# Editing an antibody against a DUF4258 domain-containing protein

Our target is a DUF4258 domain-containing protein from an Acidobacteriota bacterium: MKIIYPPYVLKRMIERNITVAEVRDTLENGELIEEYKADVPPRYLMLGRQGARPIHVVGEDDLIADETTVVTAYEPDAKRWKAGFRERKR

Our starting binder is an antibody Fv: VH: EVKLVESGGGLVKPGGSLKLSCAASGFTINEYSMSWVRQTPEKRLEWVVSIFHNGKTAYLDSVKGRFTVSRDNARNILYLQMTSLRSEDTAMYFCARPTYFDGEDPEYTWVWGAGTSVTVSS VL: DVLMTQTPLSLPVSLGDQASISCRSSQTLLDSLGKSYVDWFLQKPGQSPKLLIYKTSNRASGVPDRFSGSGSGTDFTLKISRVEAEDLGVYYCFQADDYPFTFGGGTKLEIK

Modelled complex:
């Protein structure tokens, strides 16, 4: 799987202390927790389940090119997400 | 502040043309899906067209071939070129951004403009 | 096309009443996670629609907790536990699961 990191996303990852290794692990081994079907290509939210801190990654796939583009990566806010970071607080 | 402002509506005869504009501020329109949604005089809401970040489009069948969505990414403006207008196209036309990704967690915050009125009448 | 059928078309209430609005889709609306993508909008007179509920049951930011959504598959419900004057207007359900994206016909919530 080839992962594309737009320059803006890489800058945000550095600011947030999120590594390429963590994003790759989240995309490959993480849990799909949301889908955004109204977008083309469709986007999705993956939860990284490793280590002491949760990681959220929004990606989109180009199935023809076998590429994944990272749209954003961040540490989810406990004020906005329930424990486990799979479900939004209402 | 995220904002959408429509313009270009008016009164036009059947078969006529209009071009609607939607000026976006507070975000970059080519990073999101953008839509036109219309509200008929009977207060029905109809999705009309979307343009996606990759430039692909999807149209309501009844407007396909008559309406063309486009954008000027340098000016951050979304357009709807309408031709061969019919009385059933009479509506308030809203510009909308359905989903929002700003480098934080995704927001399901539909942003709507205030709309611009199109009346197709003899 | 996915037909979204709202009932009732008009819902007269007294302030403080509970209100319930139904939306039924002509086909099952489920993503790969088994979640239904039905949104609810409120349009107050003279205003644009505003999102109240997304993905069936999640309140949008700033929406009071007296609003709740529920349902799955084909049947969806919006409830208001205690109607206030600011809740008056037209409610629309909406699906973006399949093209064309479609709205319900609307339910007018009004005093009486």
């Amino acid at each position: 799987m080839k992962i594309i990191y737009p320059p803006y996303v890489l800058k945000r990852m550095i600011e947030r202390n999120i590594t390429v290794a963590e994003v790759r692990d989240t995309l490959e081994n993480g849990e799909l927790i949301e889908e955004y079907k109204a977008d083309v290509p469709p986007r999705y939210l993956m939860l990284g389940r490793q280590g002491a801190r949760p990681i959220h990654v929004v990606g989109e796939d180009d199935l023809i090119a076998d590429e994944t583009t990272v749209v954003t990566a961040y540490e989810p806010d406990a004020k906005r997400w329930k424990a486990g970071f799979r479900e939004r607080k209402r | 502040e995220v904002k959408l402002v429509e313009s270009g509506g008016g009164l036009v005869k059947p078969g006529g043309s209009l071009k609607l504009s939607c000026a976006a501020s507070g975000f970059t329109i080519n990073e999101y899906s953008m839509s036109w949604v219309r509200q008929t005089p009977e207060k029905r809401l109809e999705w009309v067209v979307s343009i996606f970040h990759n430039g692909k489009t999807a149209y309501l069948d009844s407007v396909k071939g008559r309406f063309t969505v486009s954008r000027d990414n340098a000016r951050n403006i979304l357009y709807l070129q309408m031709t061969s207008l019919r009385s059933e196209d009479t509506a308030m036309y809203f510009c909308a951004r359905p989903t929002y990704f700003d480098g934080e967690d995704p927001e399901y915050t539909w942003v709507w403009g205030a709309g611009t009125s199109v009346t197709v009448s003899s | 096309d996915v037909l979204m059928t709202q009932t009732p078309l008009s819902l007269p209430v007294s302030l403080g009443d509970q209100a319930s609005i139904s939306c039924r889709s002509s086909q099952t609306l489920l993503d790969s996670l088994g979640k239904s993508y039905v949104d609810w909008f409120l349009q107050k007179p003279g205003q644009s629609p505003k999102l109240l509920i997304y993905k069936t049951s999640n309140r949008a930011s700033g929406v009071p907790d007296r609003f709740s959504g529920s349902g799955s598959g084909t049947d969806f419900t919006l409830k208001i536990s205690r109607v206030e004057a600011e809740d008056l207007g037209v409610y629309y359900c909406f699906q973006a699961d399949d093209y064309p994206f479609t709205f319900g016909g609307g339910t007018k919530l009004e005093i009486k």

Every structure and binding outcome here comes from computational prediction, with nothing measured. Numbering runs sequentially along each chain. Binder residues carry VH or VL, and all others belong to the target.

Let's look at the site. VL lies along the target strand from L32 to Y36, which includes acidic E34 and E35. Both chains meet the following loop, K37 to P41. CDR-H3 reaches Y36, V58 and Y74, and brings acidic side chains to R16 and R80. We compare each step with the working design, the best so far.

## 1. VH D102L and VH G103N

We begin in CDR-H3, where VH D102 has no steady partner and the backbone of VH G103 hydrogen-bonds to R16 and T72. Our model suggests that VH D102L with VH G103N has little effect on recognition of the target. The leucine only grazes Y8, and the asparagine R16 and T72, apparently offering no net gain. We keep the starting design.

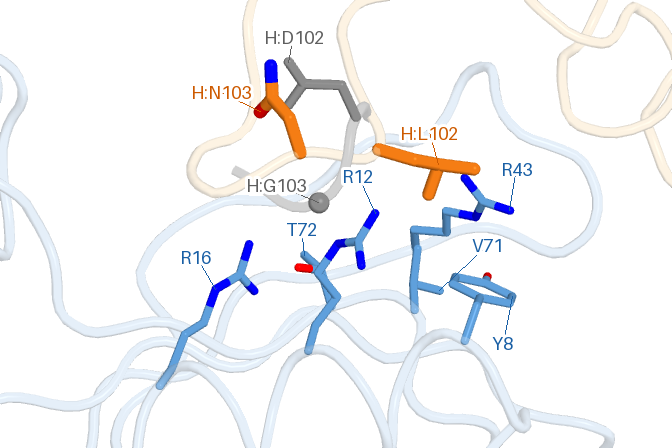
VH D102L and VH G103N, with old side chains gray, new ones orange, and target residues including Y8, R16 and T72 blue. In every panel, a dashed line is a polar contact in that particular model; the text counts only contacts that most of the models share.

## 2. VH F101Y and VL D97L

VH F101 in CDR-H3 rests against Y36, R43 and V58, while VL D97 in CDR-L3 forms a salt bridge with K37. Should VH F101Y and VL D97L be adopted, the target is predicted to be held about equally tightly. The tyrosine keeps Y36 and V58 and trades R43 for T72; the leucine hardly reaches K37. The salt bridge may be dispensable, or new hydrogen bonds elsewhere may compensate. Neither edit stays.

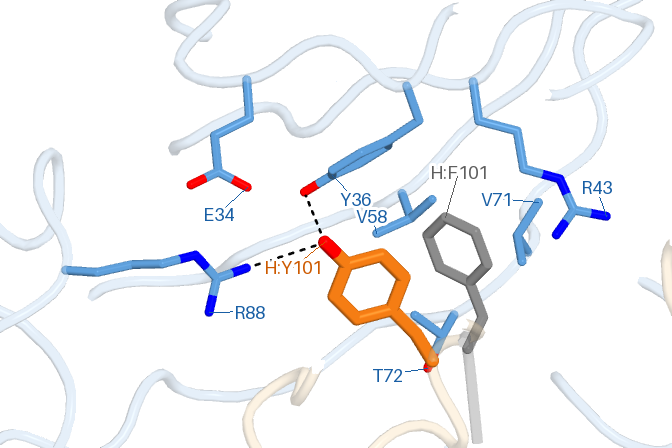
VH F101Y among target Y36, R43, V58 and T72.

## 3. VH P106F and VL Y37W

VH P106 in CDR-H3 touches Y74, and its backbone hydrogen-bonds to R88. VL Y37 in CDR-L1 lies against E35 and K37, bonding to the E35 backbone. With the working design as the baseline, VH P106F plus VL Y37W raises predicted affinity.

The phenylalanine contacts Y36, V58 and Y74, with backbone hydrogen bonds to Y74 and R88, and the tryptophan settles on Y36. Larger rings plausibly bury more of this hydrophobic surface, though we cannot divide the credit. We carry both forward.

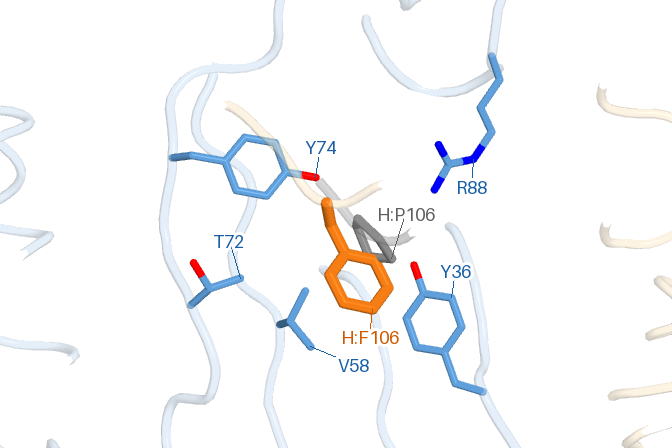
VH P106F with target Y36, V58, Y74 and R88.

## 4. VL D31Q

VL D31 in CDR-L1 sits against E35, putting two negative charges close together. What VL D31Q does to predicted binding is weaken it greatly. The model finds no reliable placement for this variant, so we have no contacts to explain the loss. Removing an apparent repulsion need not help, and the aspartate stays.

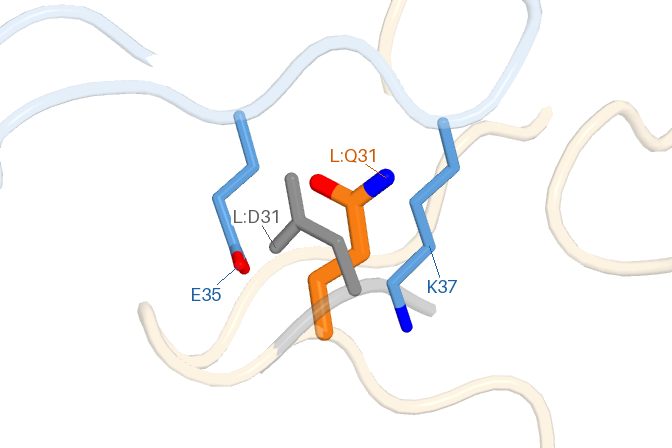
VL D31Q with target E35 and K37.

## 5. VL Y54W and VL S57T

In the working design, framework residue VL Y54 touches and hydrogen-bonds to R88, and VL S57 in CDR-L2 hydrogen-bonds to R90. Our model suggests that VL Y54W with VL S57T enhances recognition. Both hydrogen bonds go, leaving tryptophan against R88 and threonine against R90. Arginine offers a flat head and a hydrocarbon stem, which may suit the broader ring and added methyl group. We adopt the pair.

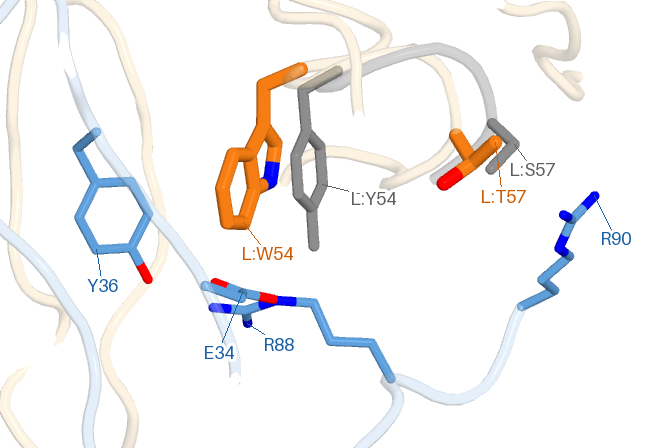
VL Y54W and VL S57T with target R88 and R90.

## 6. VH D102E

Back in CDR-H3, VH D102 still lacks a consistent contact. Should VH D102E be adopted, the target is expected to be held more tightly. The glutamate forms salt bridges with R80 and R88 and lies along R88, while VH E107 gives up its bridge to R80. The charge is unchanged, so the extra methylene probably supplies the reach. This edit joins the working design.

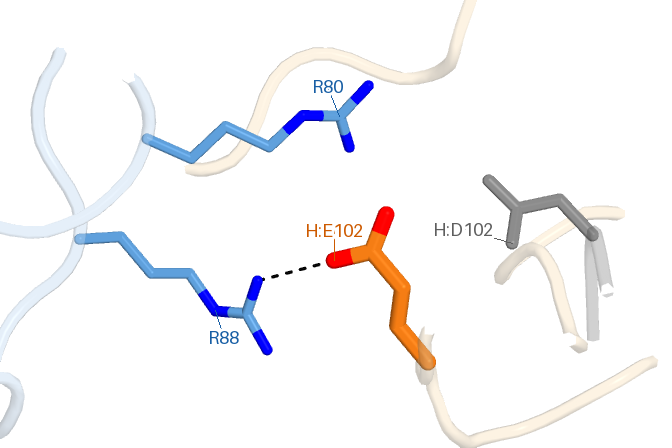
VH D102E with target R80 and R88, the old binder overlaid on the new pose.

## 7. VH E107W

VH E107, also in CDR-H3, now has no steady partner. With the working design as the baseline, VH E107W lowers computed affinity. The tryptophan only brushes R88, and the binder shifts, losing contacts with A38, D39 and V40. The added bulk or lost charge may unsettle the wider fit. We keep the glutamate.

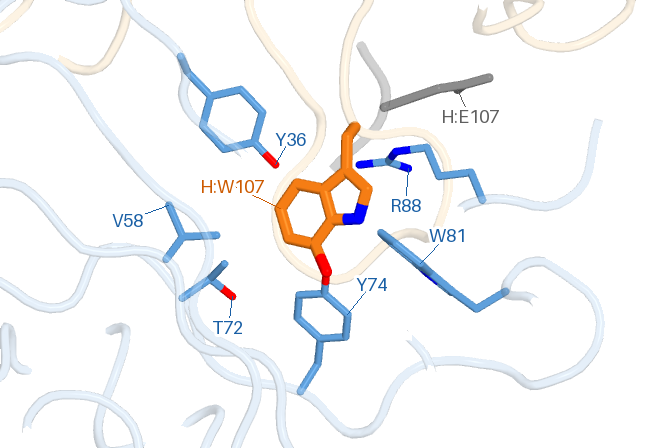
VH E107W with target Y74, W81 and R88, the old binder overlaid on the new pose.

## 8. VH E107W and VL A96L

Here VH E107W, at that unpartnered position, comes with VL A96L in CDR-L3, where the alanine just grazes A38. What the pair does to modelled binding is weaken it. The tryptophan rests on R80 and the leucine on A38, but VH again loses contacts along A38 to V40. The tryptophan could account for this, given its result alone. Neither edit is kept.

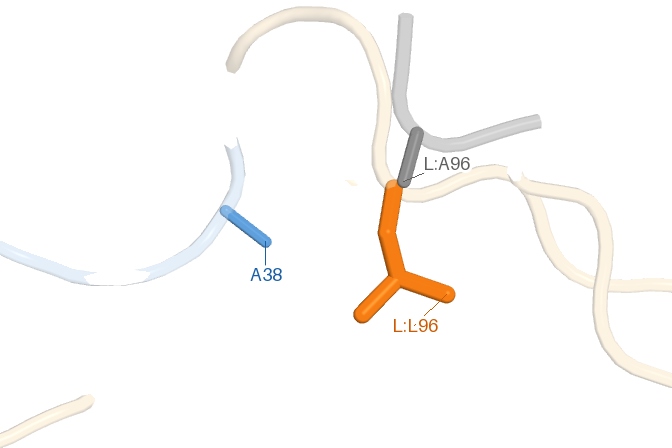
VL A96L beside target A38.

## 9. VH G103I and VL A96L

VH G103 now only skims T72 and Y74, as VL A96 does A38. Our model suggests that VH G103I with VL A96L hinders recognition. The leucine meets A38, but the isoleucine scarcely reaches R12, and VH E102 loses its bridge to R80. Enlarging these small residues may displace useful neighbors, though this step cannot separate their effects. We set both aside.

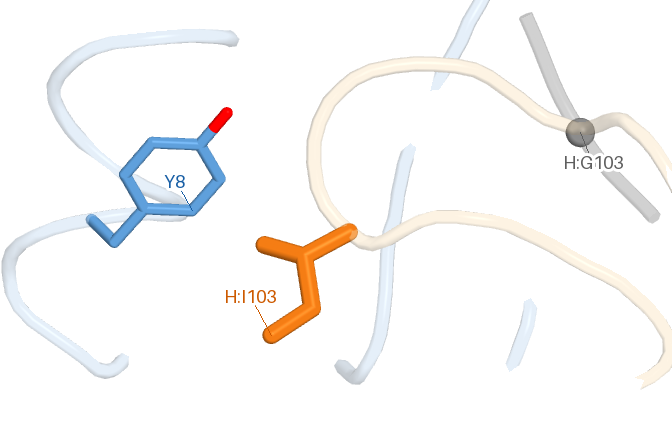
VH G103I with target Y8, the old binder overlaid on the new pose.

## 10. VH Y100K and VH F106L

In CDR-H3, VH Y100 covers A38 and D39, while VH F106 has by now moved against Y8, V71 and T72. Should VH Y100K and VH F106L be adopted, the target is predicted to be held far more weakly. The lysine finds no lasting partner, and the leucine touches Y74 instead. Removing two rings likely costs packing on two separate patches. Both aromatics stay.

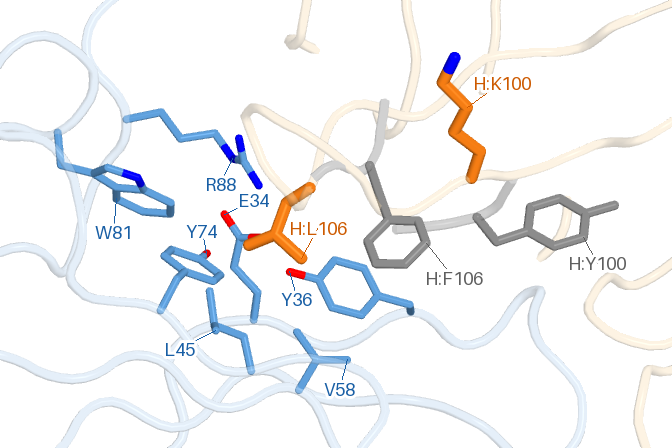
VH Y100K and VH F106L with target Y36, V58 and Y74, the old binder overlaid on the new pose.

## 11. VL S32Y and VL A96N

VL S32 in CDR-L1 hydrogen-bonds to E35 through both backbone and side chain, and VL A96 lightly touches A38. With the working design as the baseline, VL S32Y plus VL A96N sharply lowers predicted affinity. The tyrosine retains only the backbone bond, and the asparagine meets A38 as VH Y100 loses A38 and D39. The missing serine bond or crowding at the target loop could be responsible. We take neither edit.

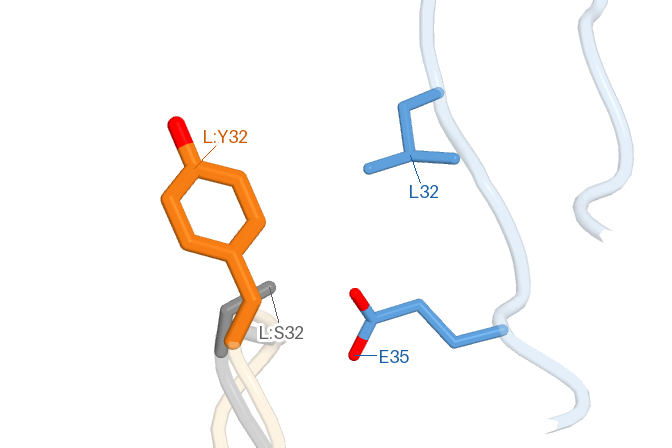
VL S32Y with target L32 and E35.

## 12. VH G103I

Now VH G103I comes alone, replacing the glycine that skims T72 and Y74. What it does to computed binding is weaken it. The isoleucine makes only glancing contact with R12, R16 and T72, while VH contacts with D39 and V40 disappear. Asparagine was tolerated in an earlier pair, so the trouble may be isoleucine's branched, nonpolar side chain. The glycine remains.

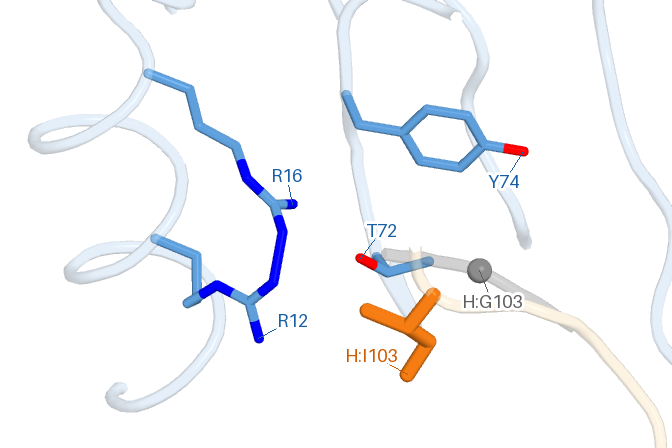
VH G103I among target R12, R16, T72 and Y74.

## 13. VL D31Q

VL D31 still lies against E35, and VL D31Q returns in the updated working design. Our model suggests that it severely hinders recognition. The glutamine rests on K37, and the binder shifts, losing VH contacts from A38 to V40. The aspartate may help position CDR-L1, although its own contacts do not explain its value. We keep it.

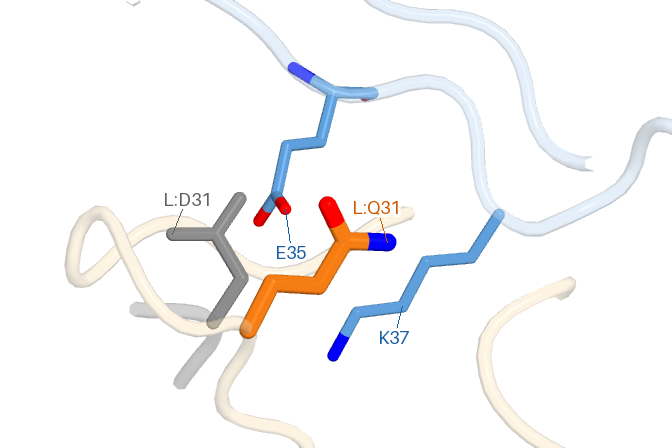
VL D31Q near target E35 and K37.

## 14. VH D105L and VL L33D

VH D105 in CDR-H3 forms salt bridges with R12 and R16 and a hydrogen bond with T72. VL L33 in CDR-L1 lies across target L32, I33 and E34. Should VH D105L and VL L33D be adopted, the target is expected to be held much more weakly.

The new leucine loses those partners and merely grazes R80. The new aspartate bonds to the E35 backbone but leaves I33 and brings its charge near E35. Both edits look chemically mismatched, and neither is kept.

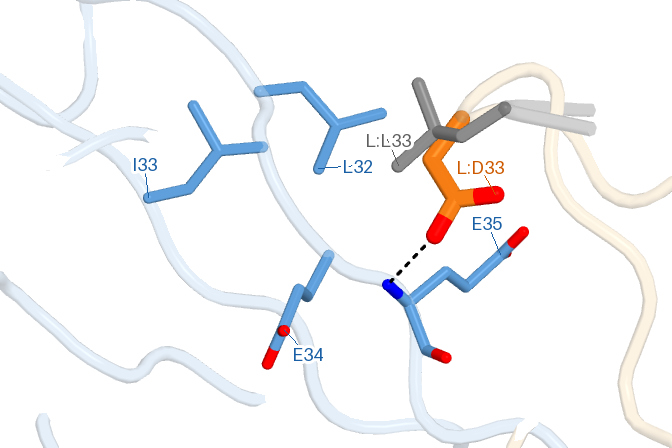
VL L33D along target L32, I33, E34 and E35.

## 15. VH F106T and VL L33D

VH F106 contacts Y8, V71 and T72, and VL L33 covers target L32 to E34. With the working design as the baseline, VH F106T plus VL L33D greatly lowers modelled affinity. The threonine hydrogen-bonds to Y74 and R88, while the aspartate leaves L32 and I33 and again approaches E35. New hydrogen bonds apparently cannot repay the lost hydrophobic packing and added repulsion. The working design stands.

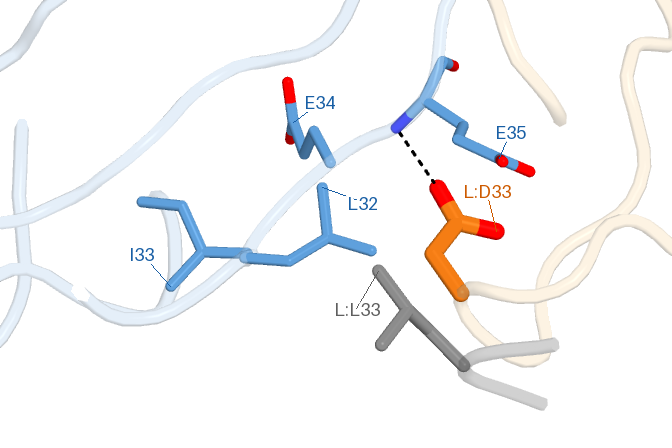
VL L33D beside the target stretch L32 to E35.

## 16. VH F106K and VL D31N

VH F106 sits against Y8, V71 and T72, and VL D31 against E35. What VH F106K with VL D31N does to predicted binding is weaken it severely. The asparagine hydrogen-bonds to E35, but the lysine makes no stable contact. Its charge probably suits the ring's patch poorly, yet losing VL D31 was costly before, so either edit could contribute. We keep neither.

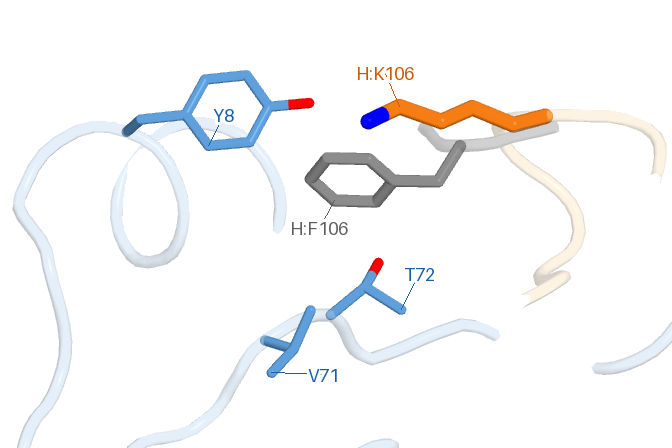
VH F106K with target Y8, V71 and T72.

## What this target wants from a binder

The best design is the one from step 6, predicted to bind far better than the start: VH: EVKLVESGGGLVKPGGSLKLSCAASGFTINEYSMSWVRQTPEKRLEWVVSIFHNGKTAYLDSVKGRFTVSRDNARNILYLQMTSLRSEDTAMYFCARPTYFEGEDFEYTWVWGAGTSVTVSS VL: DVLMTQTPLSLPVSLGDQASISCRSSQTLLDSLGKSWVDWFLQKPGQSPKLLIWKTTNRASGVPDRFSGSGSGTDFTLKISRVEAEDLGVYYCFQADDYPFTFGGGTKLEIK

It carries VH D102E, VH P106F, VL Y37W, VL Y54W and VL S57T.

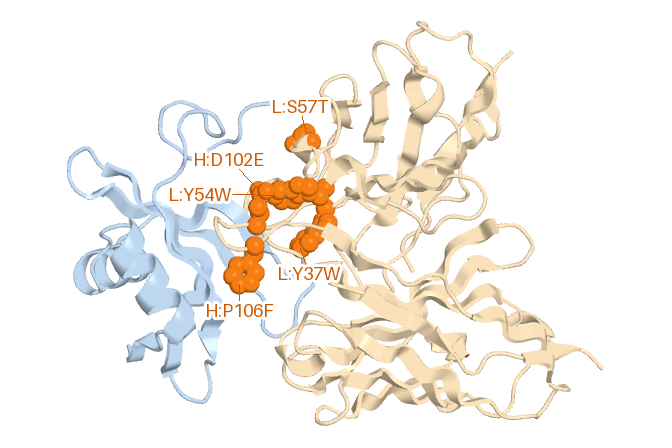
The final complex, with the target pale blue, the binder pale orange and side chains changed from the start as orange spheres.

The predictions favor a CDR-H3 that combines acids and aromatic rings. VH E102 reaches R80 and R88, the one gain traced to a single edit, and VH D105 pairs with R12 and R16. VH F101 covers Y36 and V58, VH F106 meets Y8, V71 and T72, and VH Y100 lies on A38 and D39.

On VL, they favor tryptophan at position 37 against Y36 to A38, and VL W54 against R88, adopted together with VL T57. Along the target's acidic strand, they favor keeping VL D31 despite its charge, a small hydrogen-bonding VL S32 and a hydrophobic VL L33.

They argue directly against VL D31Q, VH G103I and VH E107W. From paired edits only, they also discourage removing the rings at VH 100 and VH 106, neutralizing VH D105, making VL L33 acidic, or enlarging VL S32 or VL A96. Many of these variants lose VH contacts with the A38 to V40 loop, so we should judge any new contact by what happens across the whole interface.